Antibody variants against a glutamyl-tRNA reductase dimerisation domain protein

The surface this antibody covers is mostly helical, with many glutamates and aspartates set among hydrophobic side chains and a few basic ones. It belongs to a bacterial tetrapyrrole biosynthesis glutamyl-tRNA reductase dimerisation domain-containing protein. All the structures we discuss are predicted, and every outcome is computed from them rather than measured.

Here is the target: MSKLFFDQLLVLDEVEGEIKKIAKTREEKEELWGLVDEMVHHRVLGCVLDKLPRENHEEFLERFHAAPQDESLLDYLKEKIGDNIDELIRQEIGDLAFELLEDIRAEKK

And here is the starting antibody Fv: VH: QVQLVQSGAEVKKPGASVKVSCKASGYLFTTYTLNWVRQATGQGLEWMGWMDPKHGYTGYAQKFQGRVTMTRNTSISTAYMELSSLRSEDTAVYYCARRALVRSGSHSYTKLVWGQGTTVTVSS VL: QSVLTQPPSVSAAPGQKVTISCSGSSSNIGSNFVYWYQQLPGTAPKLLIYSNSNRASGIPDRFSGSKSGTSATLGITGLQTGDEADYYCGTMGYYIGSGPVFGGGTKLTVL

HC and LC mark the antibody's heavy and light chains, each numbered sequentially rather than by an antibody scheme. We compare each variant with the parent, meaning the best design up to that point.

We begin in CDR-H1 with HC Leu28→Arg, and the modelled interface improves. The leucine rests against target Glu99. Arginine preserves that contact and also forms a salt bridge with target Glu102. Its long stem can stand in for leucine while its charged tip meets a carboxylate, which probably explains the gain. This variant becomes the parent.

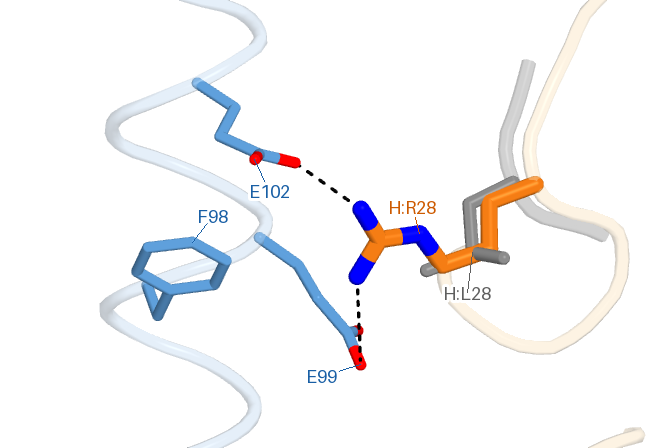
HC Leu28→Arg, with the old side chain in gray, the new one in orange, and target Phe98, Glu99 and Glu102 in blue. Dashes in these pictures mark polar contacts in a single prediction; the text goes by what most predictions agree on, which may be fewer bonds.

LC Ser51→Arg, in CDR-L2, outperforms the parent in silico. Serine offers a hydrogen bond to target Glu31, whereas arginine lies along target Glu27, Glu28 and Glu31 and makes a salt bridge with Glu31. A long cation seems well suited to this acidic cluster. Contacts also change farther away, including a new hydrogen bond from HC Thr33 to target His42. We carry both arginines forward.

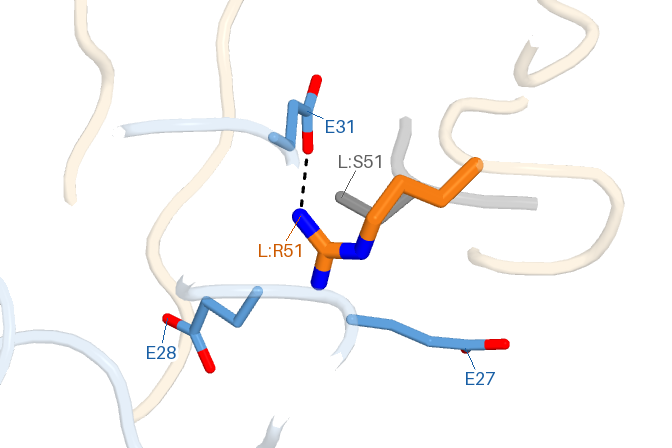
LC Ser51→Arg beside target Glu27, Glu28 and Glu31.

With HC Tyr57→Asp, in CDR-H2, the predicted effect is neutral. The tyrosine covers target Leu45, Gly46 and Leu49, and the shorter aspartate still reaches Gly46 and Leu49. The aromatic ring appears dispensable, but replacing it brings no advantage, so the parent keeps tyrosine.

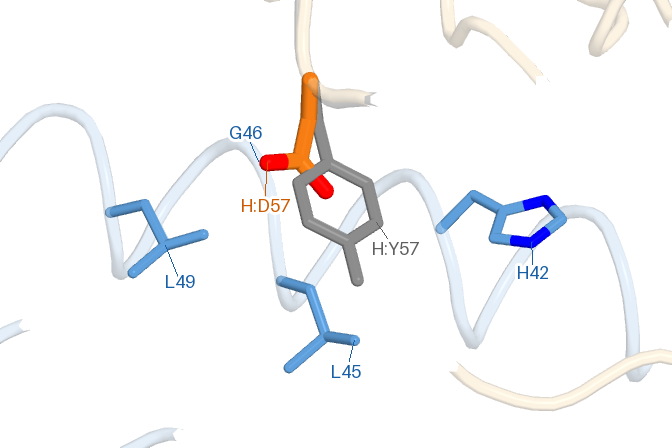
HC Tyr57→Asp with target His42, Leu45, Gly46 and Leu49.

In CDR-L1, LC Phe33→Tyr leaves the modelled interface about as good as before. Phenylalanine touches target Glu27, Glu30 and Glu31. Tyrosine hydrogen-bonds to Glu30, but its packing narrows to Glu27. The new bond may simply offset the lost packing, and we retain phenylalanine.

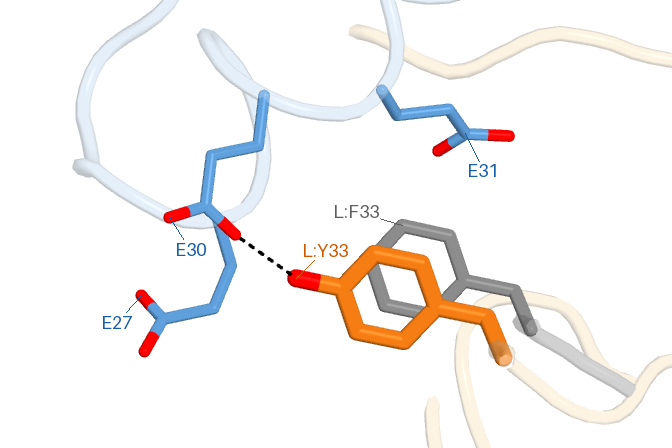
LC Phe33→Tyr near target Glu27, Glu30 and Glu31.

HC Thr31→Tyr, in CDR-H1, underperforms in silico. Threonine both touches target Glu99 and hydrogen-bonds to it, while tyrosine stays in contact without the bond. The nearby salt bridge from HC Arg28 to target Glu102 disappears too. The bulky ring probably disturbs a polar arrangement that a short side chain fits, so threonine stays.

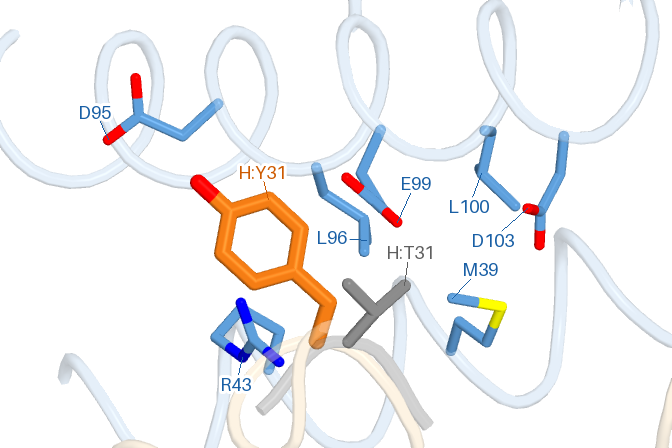
HC Thr31→Tyr among target residues including Met39, Arg43, Glu99 and Asp103.

For LC Tyr35→Phe, in CDR-L1, the prediction is essentially unchanged. Removing the hydroxyl removes a hydrogen bond to target Glu31, and the remaining ring has no consistent contact with the target. That bond may matter little because other residues, including LC Arg51, also engage this glutamate. The mutation is not kept.

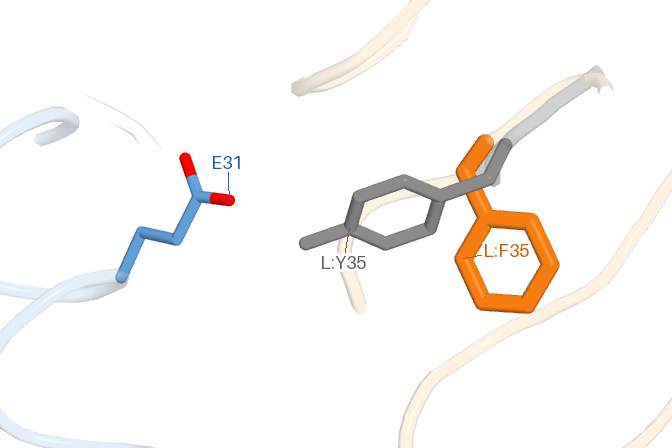
LC Tyr35→Phe and target Glu31.

Turning to CDR-H3, we have HC Leu101→Glu, and the modelled interface deteriorates. In the parent, leucine sits against target Leu32 and Glu107. Glutamate gives up those contacts and brings a negative charge close to target Asp103. The antibody shifts on the target, and HC Ser108 and HC Thr110 lose hydrogen bonds. Charge repulsion and lost hydrophobic packing are both plausible causes. We keep leucine.

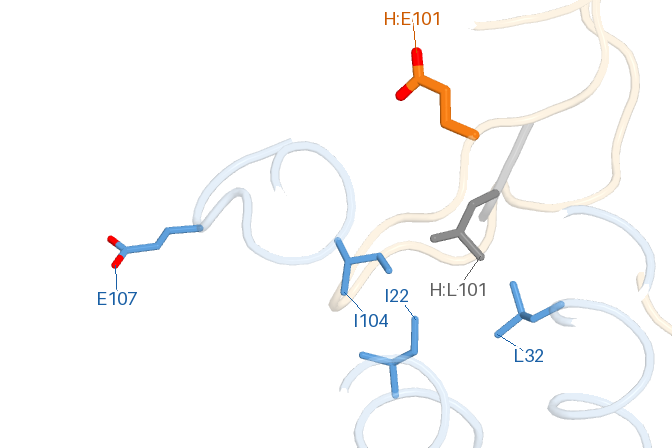
HC Leu101→Glu with target Ile22, Leu32, Ile104 and Glu107.

HC Tyr32→Ser, in CDR-H1, performs on a par with the parent in silico. Tyrosine lies against target Met39 and Asp103 and hydrogen-bonds to the aspartate, whereas serine only grazes Met39. The contacts do not explain why this loss is tolerated. Tyrosine remains in the parent.

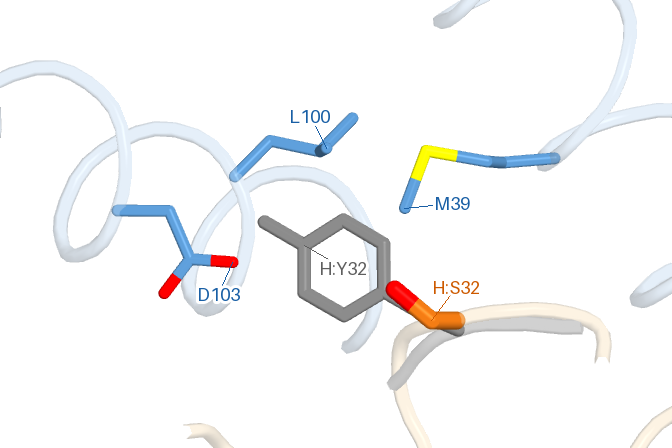
HC Tyr32→Ser beside target Met39, Leu100 and Asp103.

LC Gly93→Arg, in CDR-L3, has a neutral predicted effect. Glycine makes only glancing contact with target Glu38, and arginine does no more, forming no salt bridge. Merely placing a positive charge near an acidic surface is apparently not enough, and glycine stays.

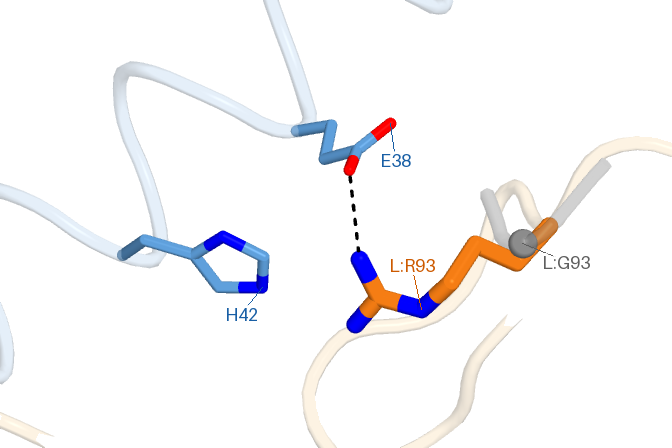
LC Gly93→Arg near target Glu38 and His42.

Farther along that loop comes LC Gly97→Phe, whose predicted effect is positive. Glycine has no lasting contact with the target, but the phenyl ring settles against target Phe64, His65 and Pro68. Nearby, LC Tyr94 gains contact with target Asp37. Aromatic and proline rings are good packing partners for phenylalanine, so the benefit likely comes from covering this patch. The mutation joins the two arginines in the parent.

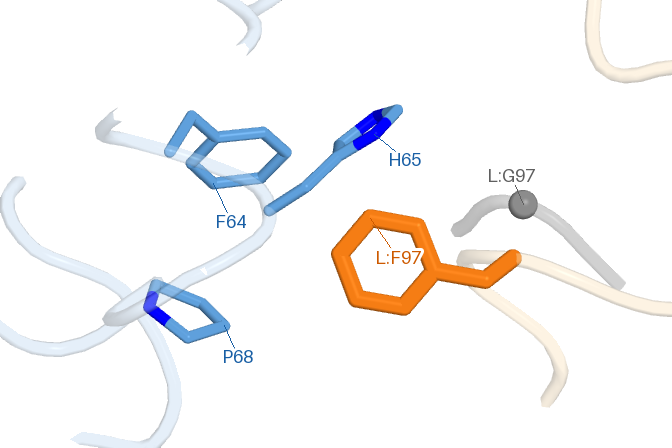
LC Gly97→Phe with target Phe64, His65 and Pro68.

Back in CDR-L2, with LC Arg51→Glu, the modelled interface deteriorates sharply. The salt bridge to target Glu31 is gone, and a carboxylate now faces target Glu28 and Glu31. At this position arginine ranks above serine, and glutamate falls far below arginine, a pattern consistent with attraction to and repulsion from the acidic cluster. Arginine is retained.

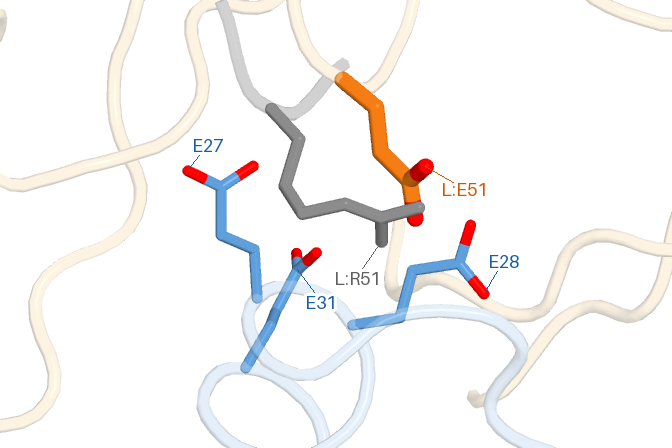
LC Arg51→Glu beside target Glu27, Glu28 and Glu31.

HC Asp52→Thr, in CDR-H2, comes out about level with the parent in silico. Aspartate forms a salt bridge with target Arg43, while threonine leans on target His42 instead. The backbone hydrogen bond from HC Thr30 to target Arg43 is also lost. Either the new packing compensates or these polar links contribute little. The parent is unchanged.

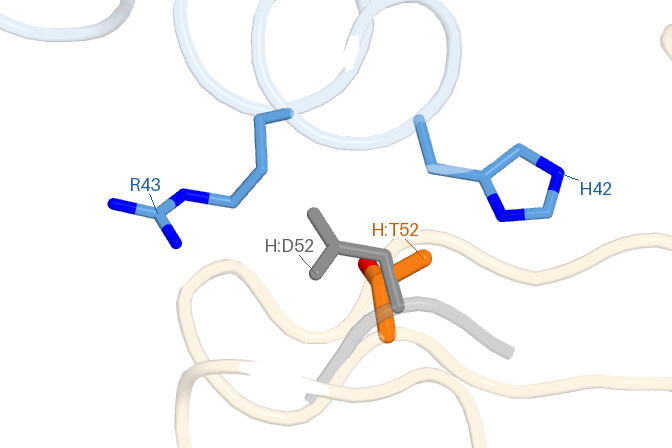
HC Asp52→Thr with target His42 and Arg43.

At the same position, HC Asp52→Ile makes no appreciable difference to the prediction. Isoleucine also exchanges the salt bridge for contact with target His42. Since acidic, polar and hydrophobic side chains fare alike, the position does not seem to need a charge. We continue with aspartate.

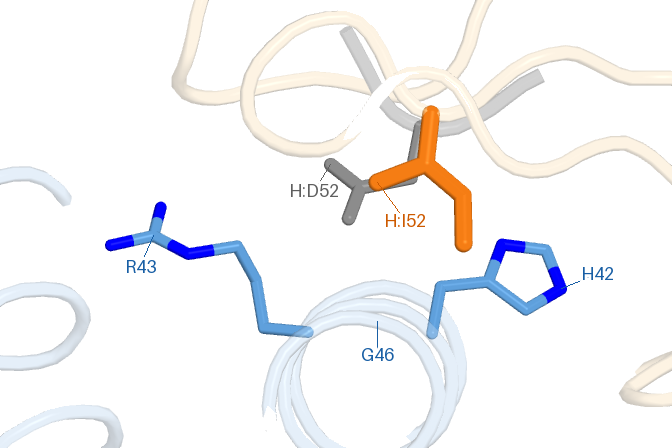
HC Asp52→Ile with target His42, Arg43 and Gly46.

For LC Tyr94→Ser, in CDR-L3, the predicted effect is negligible. Tyrosine spreads across target Lys3, Asp37, Glu38 and His41 and hydrogen-bonds to the histidine, while serine holds on to none of them. The contacts cannot account for this result, which cautions us against judging a residue by how much it touches. The parent keeps tyrosine.

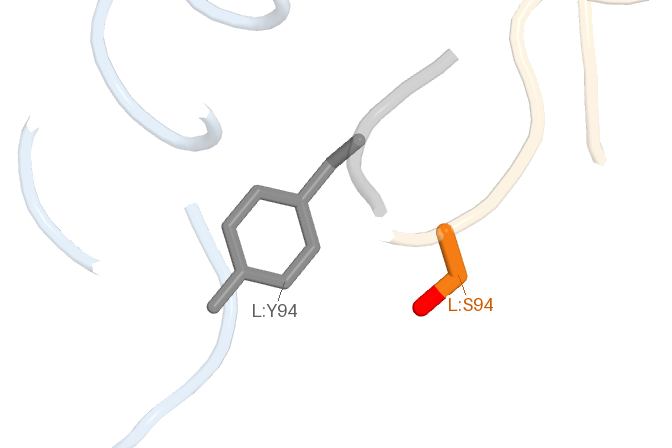
LC Tyr94→Ser, with the old binder laid onto the new pose and no target residue close enough to draw.

HC Tyr109→Leu, in CDR-H3, underperforms by a wide margin in silico. Tyrosine only brushes target Glu31 and Leu32, whereas leucine makes fuller contact, with target Glu28 and Leu32, so the local contacts offer no explanation. Elsewhere, HC Tyr32 parts from target Leu100 and HC Asp52 loses its salt bridge, but both positions tolerate substitution. Perhaps the ring supports the shape of the loop. Tyrosine stays.

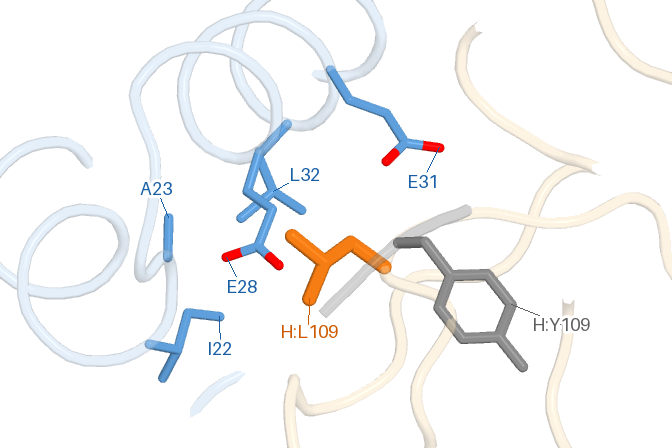
HC Tyr109→Leu among target Ile22, Ala23, Glu28, Glu31 and Leu32.

With HC Ser104→Gly, in the same loop, the modelled interface holds steady. Neither residue engages the target consistently, which fits the outcome, although the salt bridges from HC Asp52 and HC Lys54 drop out. We leave serine in place.

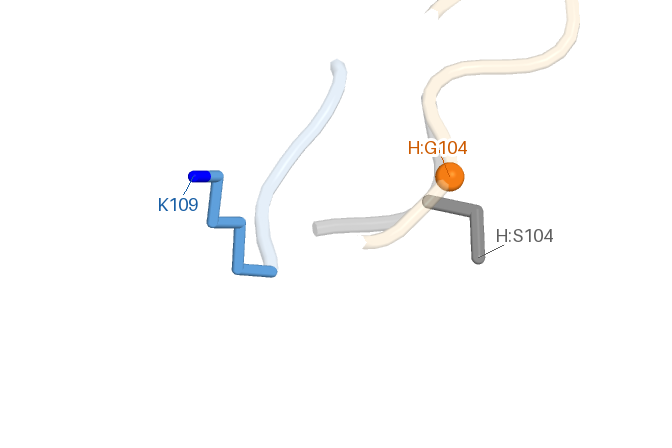
HC Ser104→Gly and target Lys109.

For HC Thr110→Arg, also in CDR-H3, the predicted effect is strongly negative. Threonine hydrogen-bonds to target Glu31 through both backbone and side chain, and nestles against target Leu35. Arginine still touches Glu31 and keeps the backbone bond, but loses the side-chain bond and the leucine contact without gaining a salt bridge. Fit seems to matter more than charge here, and we keep threonine.

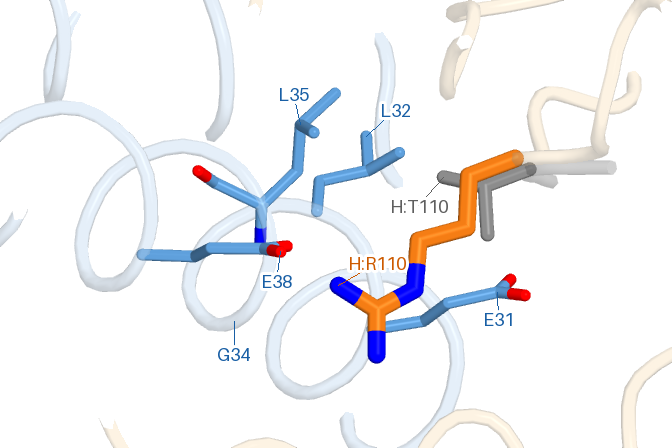
HC Thr110→Arg with target Glu31, Leu32, Gly34, Leu35 and Glu38.

The best design overall is therefore HC Leu28→Arg/LC Ser51→Arg/LC Gly97→Phe. It far outperforms the starting antibody in silico, and its interface is predicted with confidence.

Here is its sequence: VH: QVQLVQSGAEVKKPGASVKVSCKASGYRFTTYTLNWVRQATGQGLEWMGWMDPKHGYTGYAQKFQGRVTMTRNTSISTAYMELSSLRSEDTAVYYCARRALVRSGSHSYTKLVWGQGTTVTVSS VL: QSVLTQPPSVSAAPGQKVTISCSGSSSNIGSNFVYWYQQLPGTAPKLLIYRNSNRASGIPDRFSGSKSGTSATLGITGLQTGDEADYYCGTMGYYIFSGPVFGGGTKLTVL

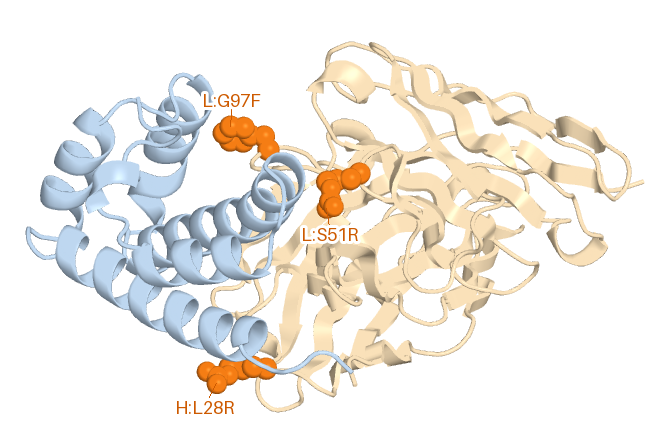
The whole final complex, with the target in pale blue, the antibody in pale orange, and side chains that differ from the start as orange spheres.

So what does this target want from a binder? The predictions favor long, positive side chains where they can pair with its glutamates: HC Arg28 with target Glu102, and LC Arg51 with the cluster around target Glu31. They also favor an aromatic ring at LC position 97, against target Phe64, His65 and Pro68, and a hydrophobic residue at HC position 101, near target Leu32. Compact, hydrogen-bonding threonines suit HC positions 31 and 110, and tyrosine is preferred to leucine at HC position 109, possibly for structural reasons.

HC positions 32, 52, 57 and 104 and LC positions 33, 35, 93 and 94 tolerate the mutations tried, at least one at a time. What the predictions disfavor is negative charge facing the target's acids at LC position 51 or HC position 101, and bulky replacements for the two threonines, even when the added charge looks complementary.